Editing a Minibinder Against Toxin RelG

The target was RelG, a toxin from Actinomycetes, possibly represented here by a single domain. The binder was a helical protein of 81 residues.

Target sequence: MTSNEPYQVRFQSAARRAISQRLPESVAAAVLEFCAGTLAANPYRVGRCLFGPLTGCHGARRGTYRIIYRIEENTHTVHVLDVDHRADIYRSS

Starting binder: SEYVDPEIVDQVFLAPQMEAADDEMFEAIKEAYEEYMAAGKKRRTLWRLLSRLYDYMKEAEDLIDPEFLKQLKDFIDEIRV

Computed backbone of the complex, before any changes:
């Protein structure tokens, strides 16, 4: 039987840091509202299954910010791994 | 070298899948990754697939972070055979 209950949402350290320290306050509030709302309600609908090095994760893009998360069905929990607006994928240059 | 460091390849595909403007672009990125993996992970194949992907993403550049597109182009030029 599929549960209609919202998923529990937990933030890993990188995501907590972004929300509390790096993101502008209004954006952090929007991220939290998204996570508590539509992400918790249906984490399969709001994002995409990632691939390659991010296999097992999901990603949702909201404007210039994006959320990487993993769904744990055994505990009905969404683990928010990172919240970021930009990544320098070639920093070693 | 005939090959690119697997850790670098992983990093190269990490950002494009997050920068995809829509599901069609996301699927194009995924297909490029899967073709590269299936074709023996050759540097020449990677260069070809990323060049094609860059041209595709460039057509929608207003929806893509310009710094990402610049970094991708620089990488493509770096691995050019």

The site on RelG comprised strand residues Gly59 to Arg61 and Arg66 to Ile68, flanked by loops at Arg48 to Leu54 and Arg86 to Arg91. It mixed hydrophobic side chains with positively charged arginines. All structures were generated by a model, and all binding effects were predicted from them, not measured. Each variant was built on the running best, initially the starting binder, and every edit refers to the binder.

1. The first variant combined Q17Y and F75Y. Gln17, in helix 1, had packed against the target's Leu50 and Phe51 and hydrogen-bonded to the Phe51 backbone, while Phe75, in helix 4, had no persistent contact. Predicted binding worsened, and both edits were dropped. The model could not place this variant reliably. Tyrosine may have been unable to reproduce the glutamine's hydrogen bond, but neither edit was tested alone.

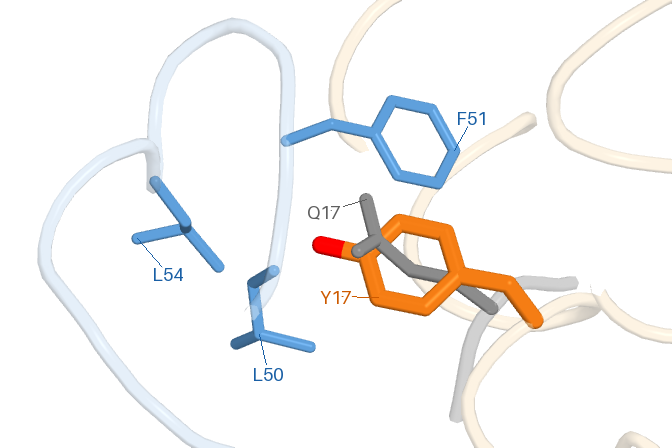
Q17Y near the target's Leu50, Phe51 and Leu54, with the old side chain gray, the new one orange and target residues blue. Throughout, dashed lines are the polar contacts of just the one model drawn; the text counts only contacts that most of the models share.

2. M18L came with D65S. Met18, in helix 1, had rested on the target's Leu50, Gly59, Arg66 and Ile68, and the loop residue Asp65 on its Arg86. The variant was predicted to associate about as readily as the running best, and was not kept. Leu18 retained all but the Gly59 contact, and Ser65 had no steady partner. Leucine apparently supplied enough of methionine's hydrophobic surface.

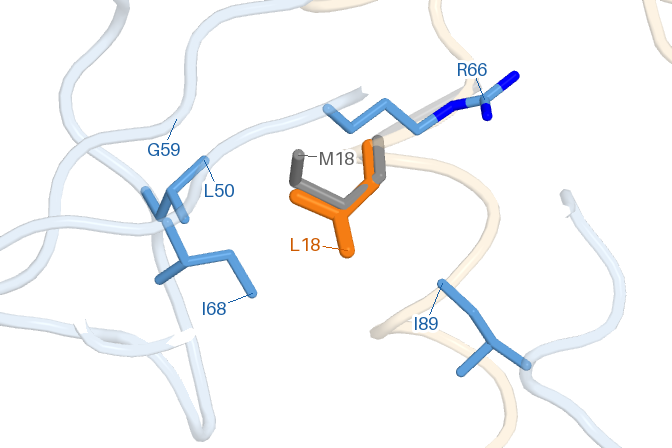
M18L beside the target's Leu50, Gly59, Arg66 and Ile68.

3. A20E altered the loop after helix 1, where the backbone of Ala20 had hydrogen-bonded to the target's Arg61. Computed affinity decreased, and alanine stayed. No dependable pose emerged. Although glutamate might seem a natural partner for arginine, a small side chain may have let this backbone approach more easily.

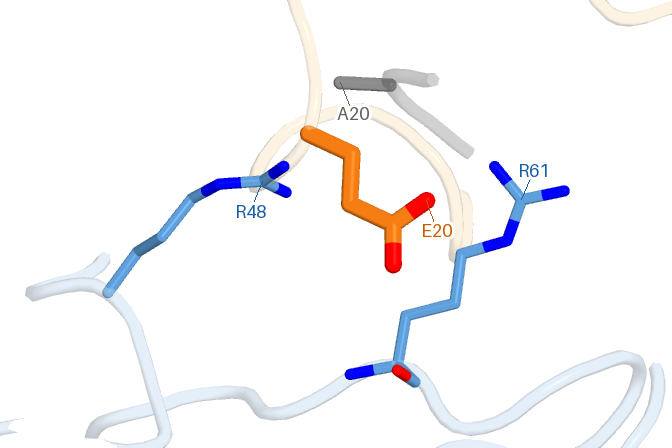
A20E, overlaid on the earlier design's pose, with the target's Arg48 and Arg61.

4. Q11R was paired with F26M. Gln11, in helix 1, had only grazed the target's Ile89, while Phe26, in helix 2, had packed against its Arg48, Leu50 and Phe51. Predicted binding strength was higher, and this variant became the running best. Arg11 lay against the target's Ile89 and Arg91 and hydrogen-bonded to the Arg91 backbone, despite the neighboring positive charges. Met26 kept the Arg48 and Phe51 contacts. Arginine's reach may have helped, though the gain could not be assigned to either edit.

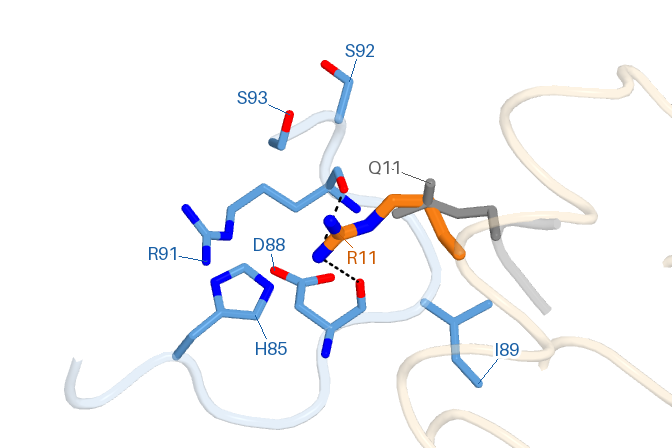
Q11R beside the target's Asp88, Ile89 and Arg91.

5. L14I changed a helix 1 residue that had packed against the target's Leu54. Modelled binding was better than that of the running best, and the edit was carried forward. Ile14 touched both Pro53 and Leu54, so branching closer to the backbone probably suited this hydrophobic loop in that design.

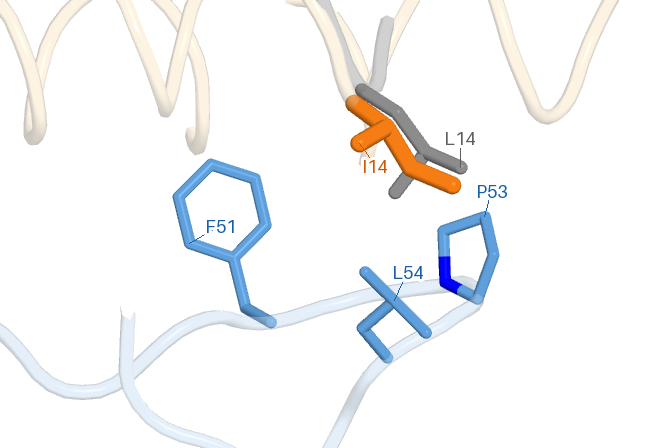
L14I next to the target's Phe51, Pro53 and Leu54.

6. Q71L and E78W both lay in helix 4. Gln71 had hydrogen-bonded to the backbone of the target's Ile89, and Glu78 to its Tyr90. Predicted binding worsened sharply, and the pair was discarded. The variant's position on the target was uncertain. Leucine's side chain cannot form hydrogen bonds and tryptophan lacks glutamate's acceptor oxygens, so either edit could have been costly.

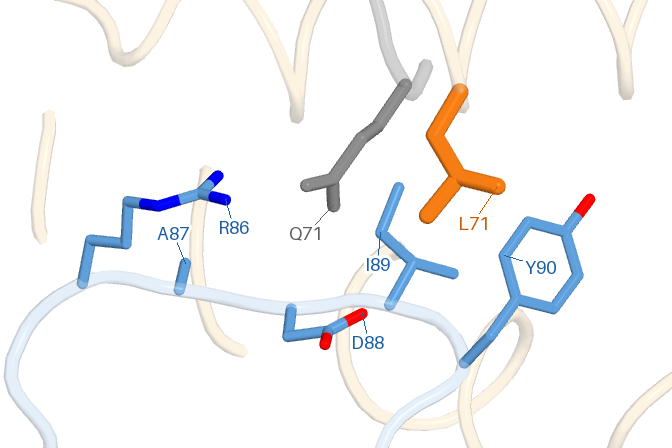
Q71L, superimposed on the earlier design's pose, with the target's Asp88, Ile89 and Tyr90.

7. I8K replaced a helix 1 isoleucine that had no lasting target contact. The variant was expected to associate far less readily, and Ile8 was retained. No reliable complex was obtained, and the contacts did not explain the loss. Lysine may have disturbed the binder's own packing or been repelled by the arginine-rich site.

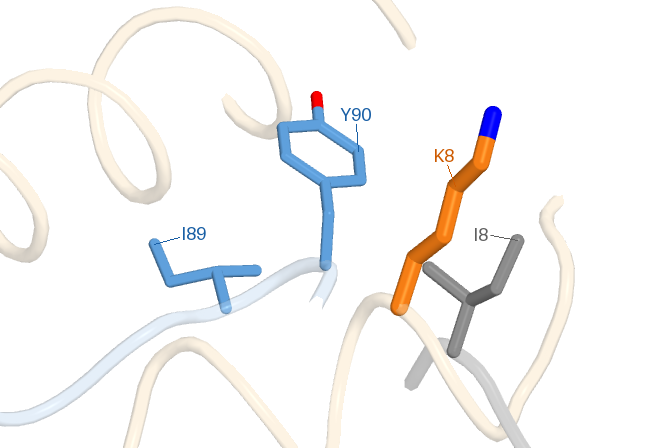
I8K, laid onto the earlier design's pose, with the target's Ile89 and Tyr90.

8. E78K reversed the charge of the helix 4 residue that had hydrogen-bonded to the target's Tyr90. Predicted affinity decreased greatly, and the edit was rejected. Lys78 found no steady partner and the binder shifted, separating Met18 from the target's Leu50 and Ile68 and breaking the Glu19 backbone bond to its Arg61. Losing a hydrogen-bond acceptor while adding positive charge near a basic surface plausibly unsettled the whole interface.

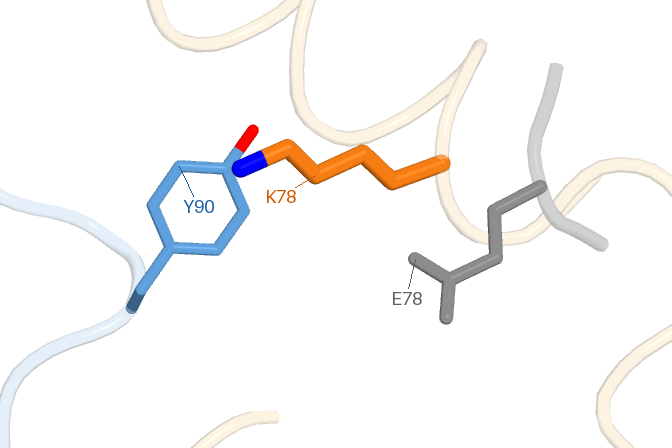
E78K and the target's Tyr90.

9. L72Q and E78R were introduced together in helix 4. Leu72 had packed against the target's Ile89, and Glu78 had bonded to its Tyr90. Computed binding strength was much lower, and neither edit was kept. Gln72 hydrogen-bonded to Tyr90, but Arg78 made no regular contact. The binder's Ala21 and Asp23 lost their bonds to the target's Arg48, and its Leu63 the bond to Arg61. The result echoed E78K, although removing the hydrophobic leucine may also have contributed.

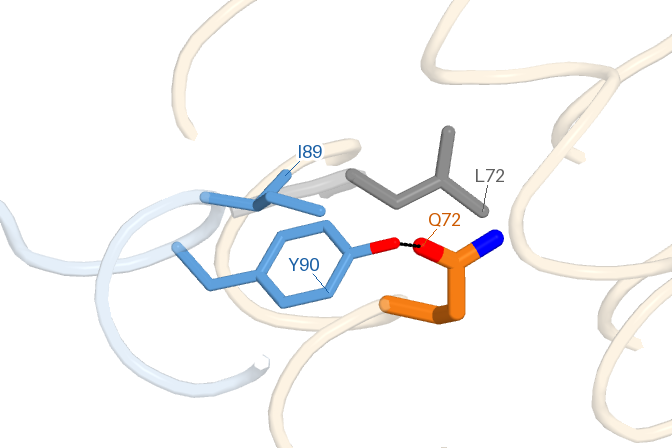
L72Q beside the target's Ile89 and Tyr90.

10. I14L restored the original leucine and was accompanied by P16M, also in helix 1. Ile14 had touched the target's Pro53 and Leu54, whereas Pro16 had no stable contact. Predicted binding was better, and this became the running best. Leu14 packed against the target's Leu54 and Ile68, and Met16 remained off the interface. The binder's Met26 gained contact with Leu50 as Met18 lost it. This design differed from variant 4 only by P16M, which pointed to that edit as the benefit. Proline lacks the backbone NH that a helix uses for hydrogen bonding, so its removal may have steadied helix 1.

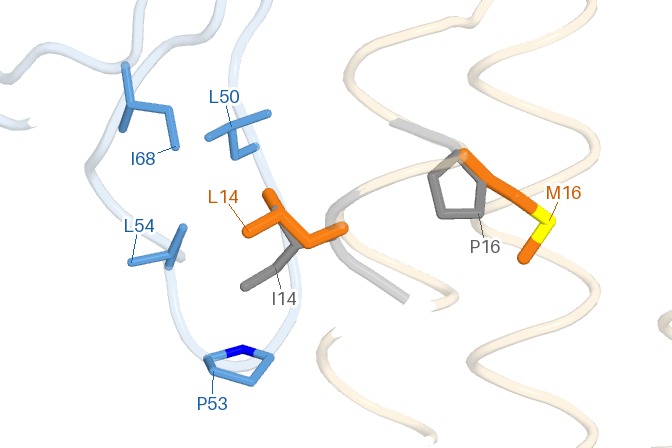
I14L and P16M with the target's Leu50, Pro53, Leu54 and Ile68.

11. R11G was combined with I29L. Arg11 had by then been hydrogen-bonded to the backbone of the target's Ile89, and Ile29, in helix 2, had packed against its Phe51. Modelled binding worsened, and both edits were set aside. Gly11 scarcely reached Ile89, while Leu29 still met Phe51. Despite some new packing elsewhere, the binder's Glu19 lost its bonds to the target's Arg61, Arg66 and Ala87. Glycine, which removes the side chain and loosens helices, was the likelier cause, though it was not tested alone.

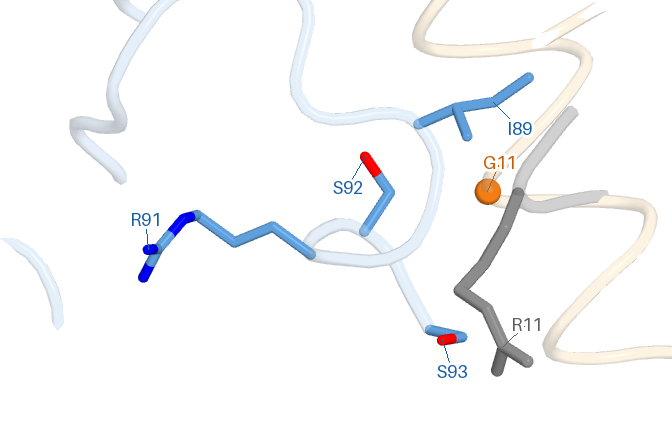
R11G near the target's Ile89 and Arg91.

12. A20E was tried on the current design, in which the Ala20 backbone had bonded to both Arg48 and Arg61 of the target. The variant was predicted to associate much less readily, and was discarded. Glu20 kept only the Arg48 backbone bond and formed no salt bridge. The binder's Met18 moved from the target's Ile68 toward Ala60 and Arg61, and its Glu19 lost Arg61 and Arg66. As in variant 3, the loop seemed to fit better with a small residue.

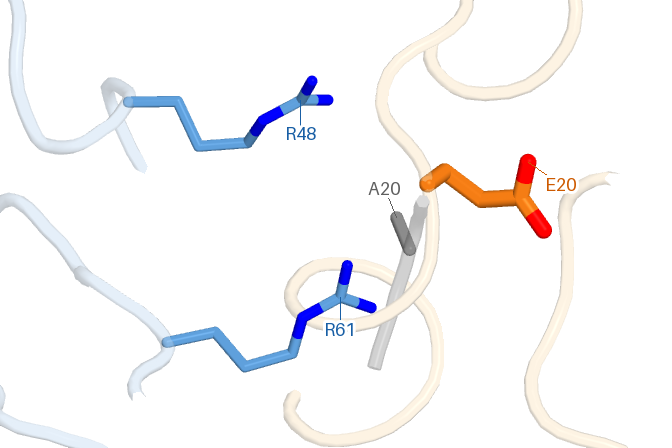
A20E with the target's Arg48 and Arg61.

13. A21L was paired with E78L. The loop residue Ala21 had lightly brushed the target's Arg48 and Arg61, and Glu78 had now been only just touching its Tyr90. Computed affinity decreased, and the running best stood. Leu21 made a backbone bond to Arg48, and Leu78 remained marginal to Tyr90. The binder's Glu19 and Ala20 lost their backbone bonds to the target's Arg61. Added bulk in the loop or the loss of negative charge at position 78 could have been responsible.

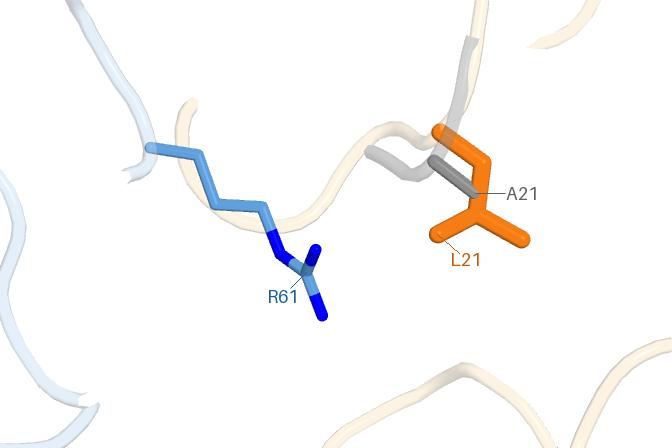
A21L near the target's Arg61.

14. M18I came with F68Y. Met18 had packed against the target's Gly59, Arg66 and Ile68, and Phe68, in helix 4, against its Ile89. Predicted binding strength was lower, and neither edit was adopted. Tyr68 preserved the Ile89 contact, but Ile18 no longer reached the target's Ile68. Several polar contacts rearranged, and the binder's Ala20 lost its bond to Arg61. Since leucine had kept the Ile68 contact in variant 2, isoleucine's shape may have fitted the strands less well, although the tyrosine could not be excluded as a cause.

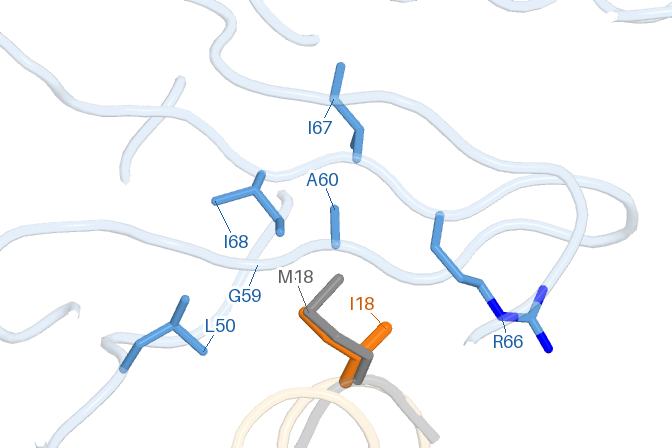
M18I against the target's Gly59, Arg66 and Ile68.

15. E19Y changed the end of helix 1. Glu19 had formed a salt bridge with the target's Arg66, bonded through its backbone to Arg61, and both touched Ala87 and hydrogen-bonded to that residue's backbone. Expected binding was far worse than that of the running best, so glutamate stayed. Tyr19 merely lay against Arg61, and the binder's Arg11, Ala20 and Met26 also lost contacts. A bulky, neutral ring probably could not replace a carboxylate among these arginines.

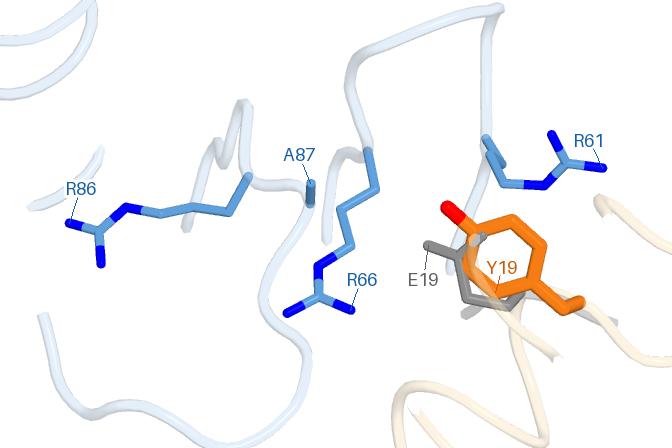
E19Y among the target's Arg61, Arg66, Arg86 and Ala87.

16. L63I altered a helix 3 residue whose backbone had hydrogen-bonded to the target's Arg61. Predicted binding held roughly steady, and the running best was unchanged. Ile63 only skimmed Arg61, and the binder's Arg11 and Glu19 lost hydrogen bonds to the target. The contacts did not explain why this cost so little, which cautioned against treating every modelled bond as essential.

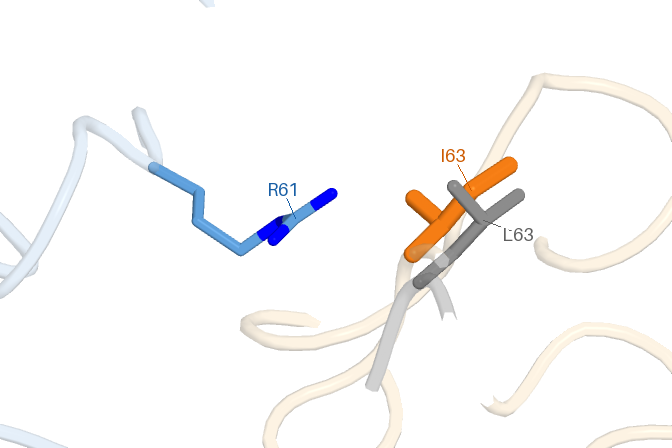
L63I beside the target's Arg61.

17. D23W was combined with F75L. Asp23, in helix 2, had formed a salt bridge with the target's Arg48, while Phe75 had made only glancing contact with its Tyr90. The variant was predicted to associate less readily, and was not kept. Trp23 had no consistent partner, whereas Leu75 bonded through its backbone to Tyr90. The lost salt bridge was a plausible cause, but the two edits were not separated.

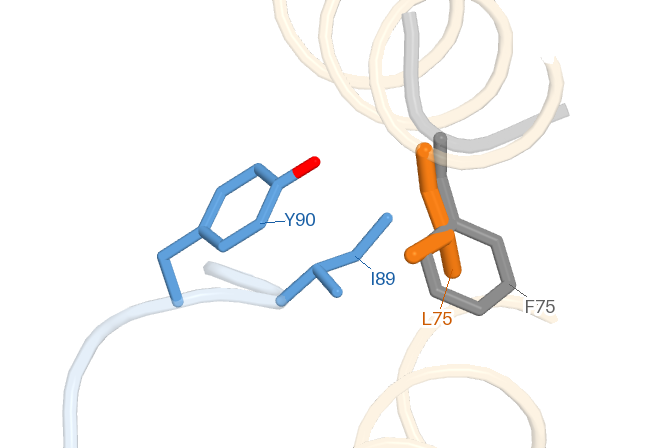
F75L near the target's Ile89 and Tyr90.

The best design overall was variant 10, which differed from the start by Q11R, P16M and F26M. Its interface was modelled with confidence, and its predicted binding was far better than that of the starting binder.

Final binder: SEYVDPEIVDRVFLAMQMEAADDEMMEAIKEAYEEYMAAGKKRRTLWRLLSRLYDYMKEAEDLIDPEFLKQLKDFIDEIRV

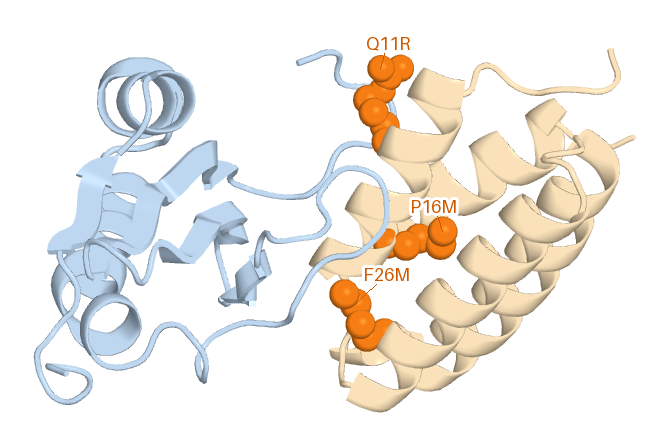
The final complex, with the target pale blue, the binder pale orange and the side chains that differ from the start as orange spheres.

Taken together, the predictions favored hydrophobic cover for RelG's nonpolar patches. The binder's Met26, Ile29 and Tyr33 gathered around the target's Phe51, where Gln17 added a backbone hydrogen bond. Leucine or isoleucine at binder position 14 covered the target's Leu54, and methionine, or apparently leucine, at position 18 reached its Ile68. The binder's Phe68 and Leu72 packed against the target's Ile89, whose backbone was engaged by the long polar side chains of Arg11 and Gln71.

For the target's arginines, the predictions favored precisely placed acids and an accessible backbone: Glu19 opposite Arg66, a small Ala20 beside Arg48 and Arg61, and, less certainly, Asp23 opposite Arg48. They also favored keeping the binder's Glu78 near the target's Tyr90 and replacing the proline at position 16. The changes they most clearly disfavored in the binder were tyrosine at 19, glutamate at 20, lysine at 8 and positive charge at 78.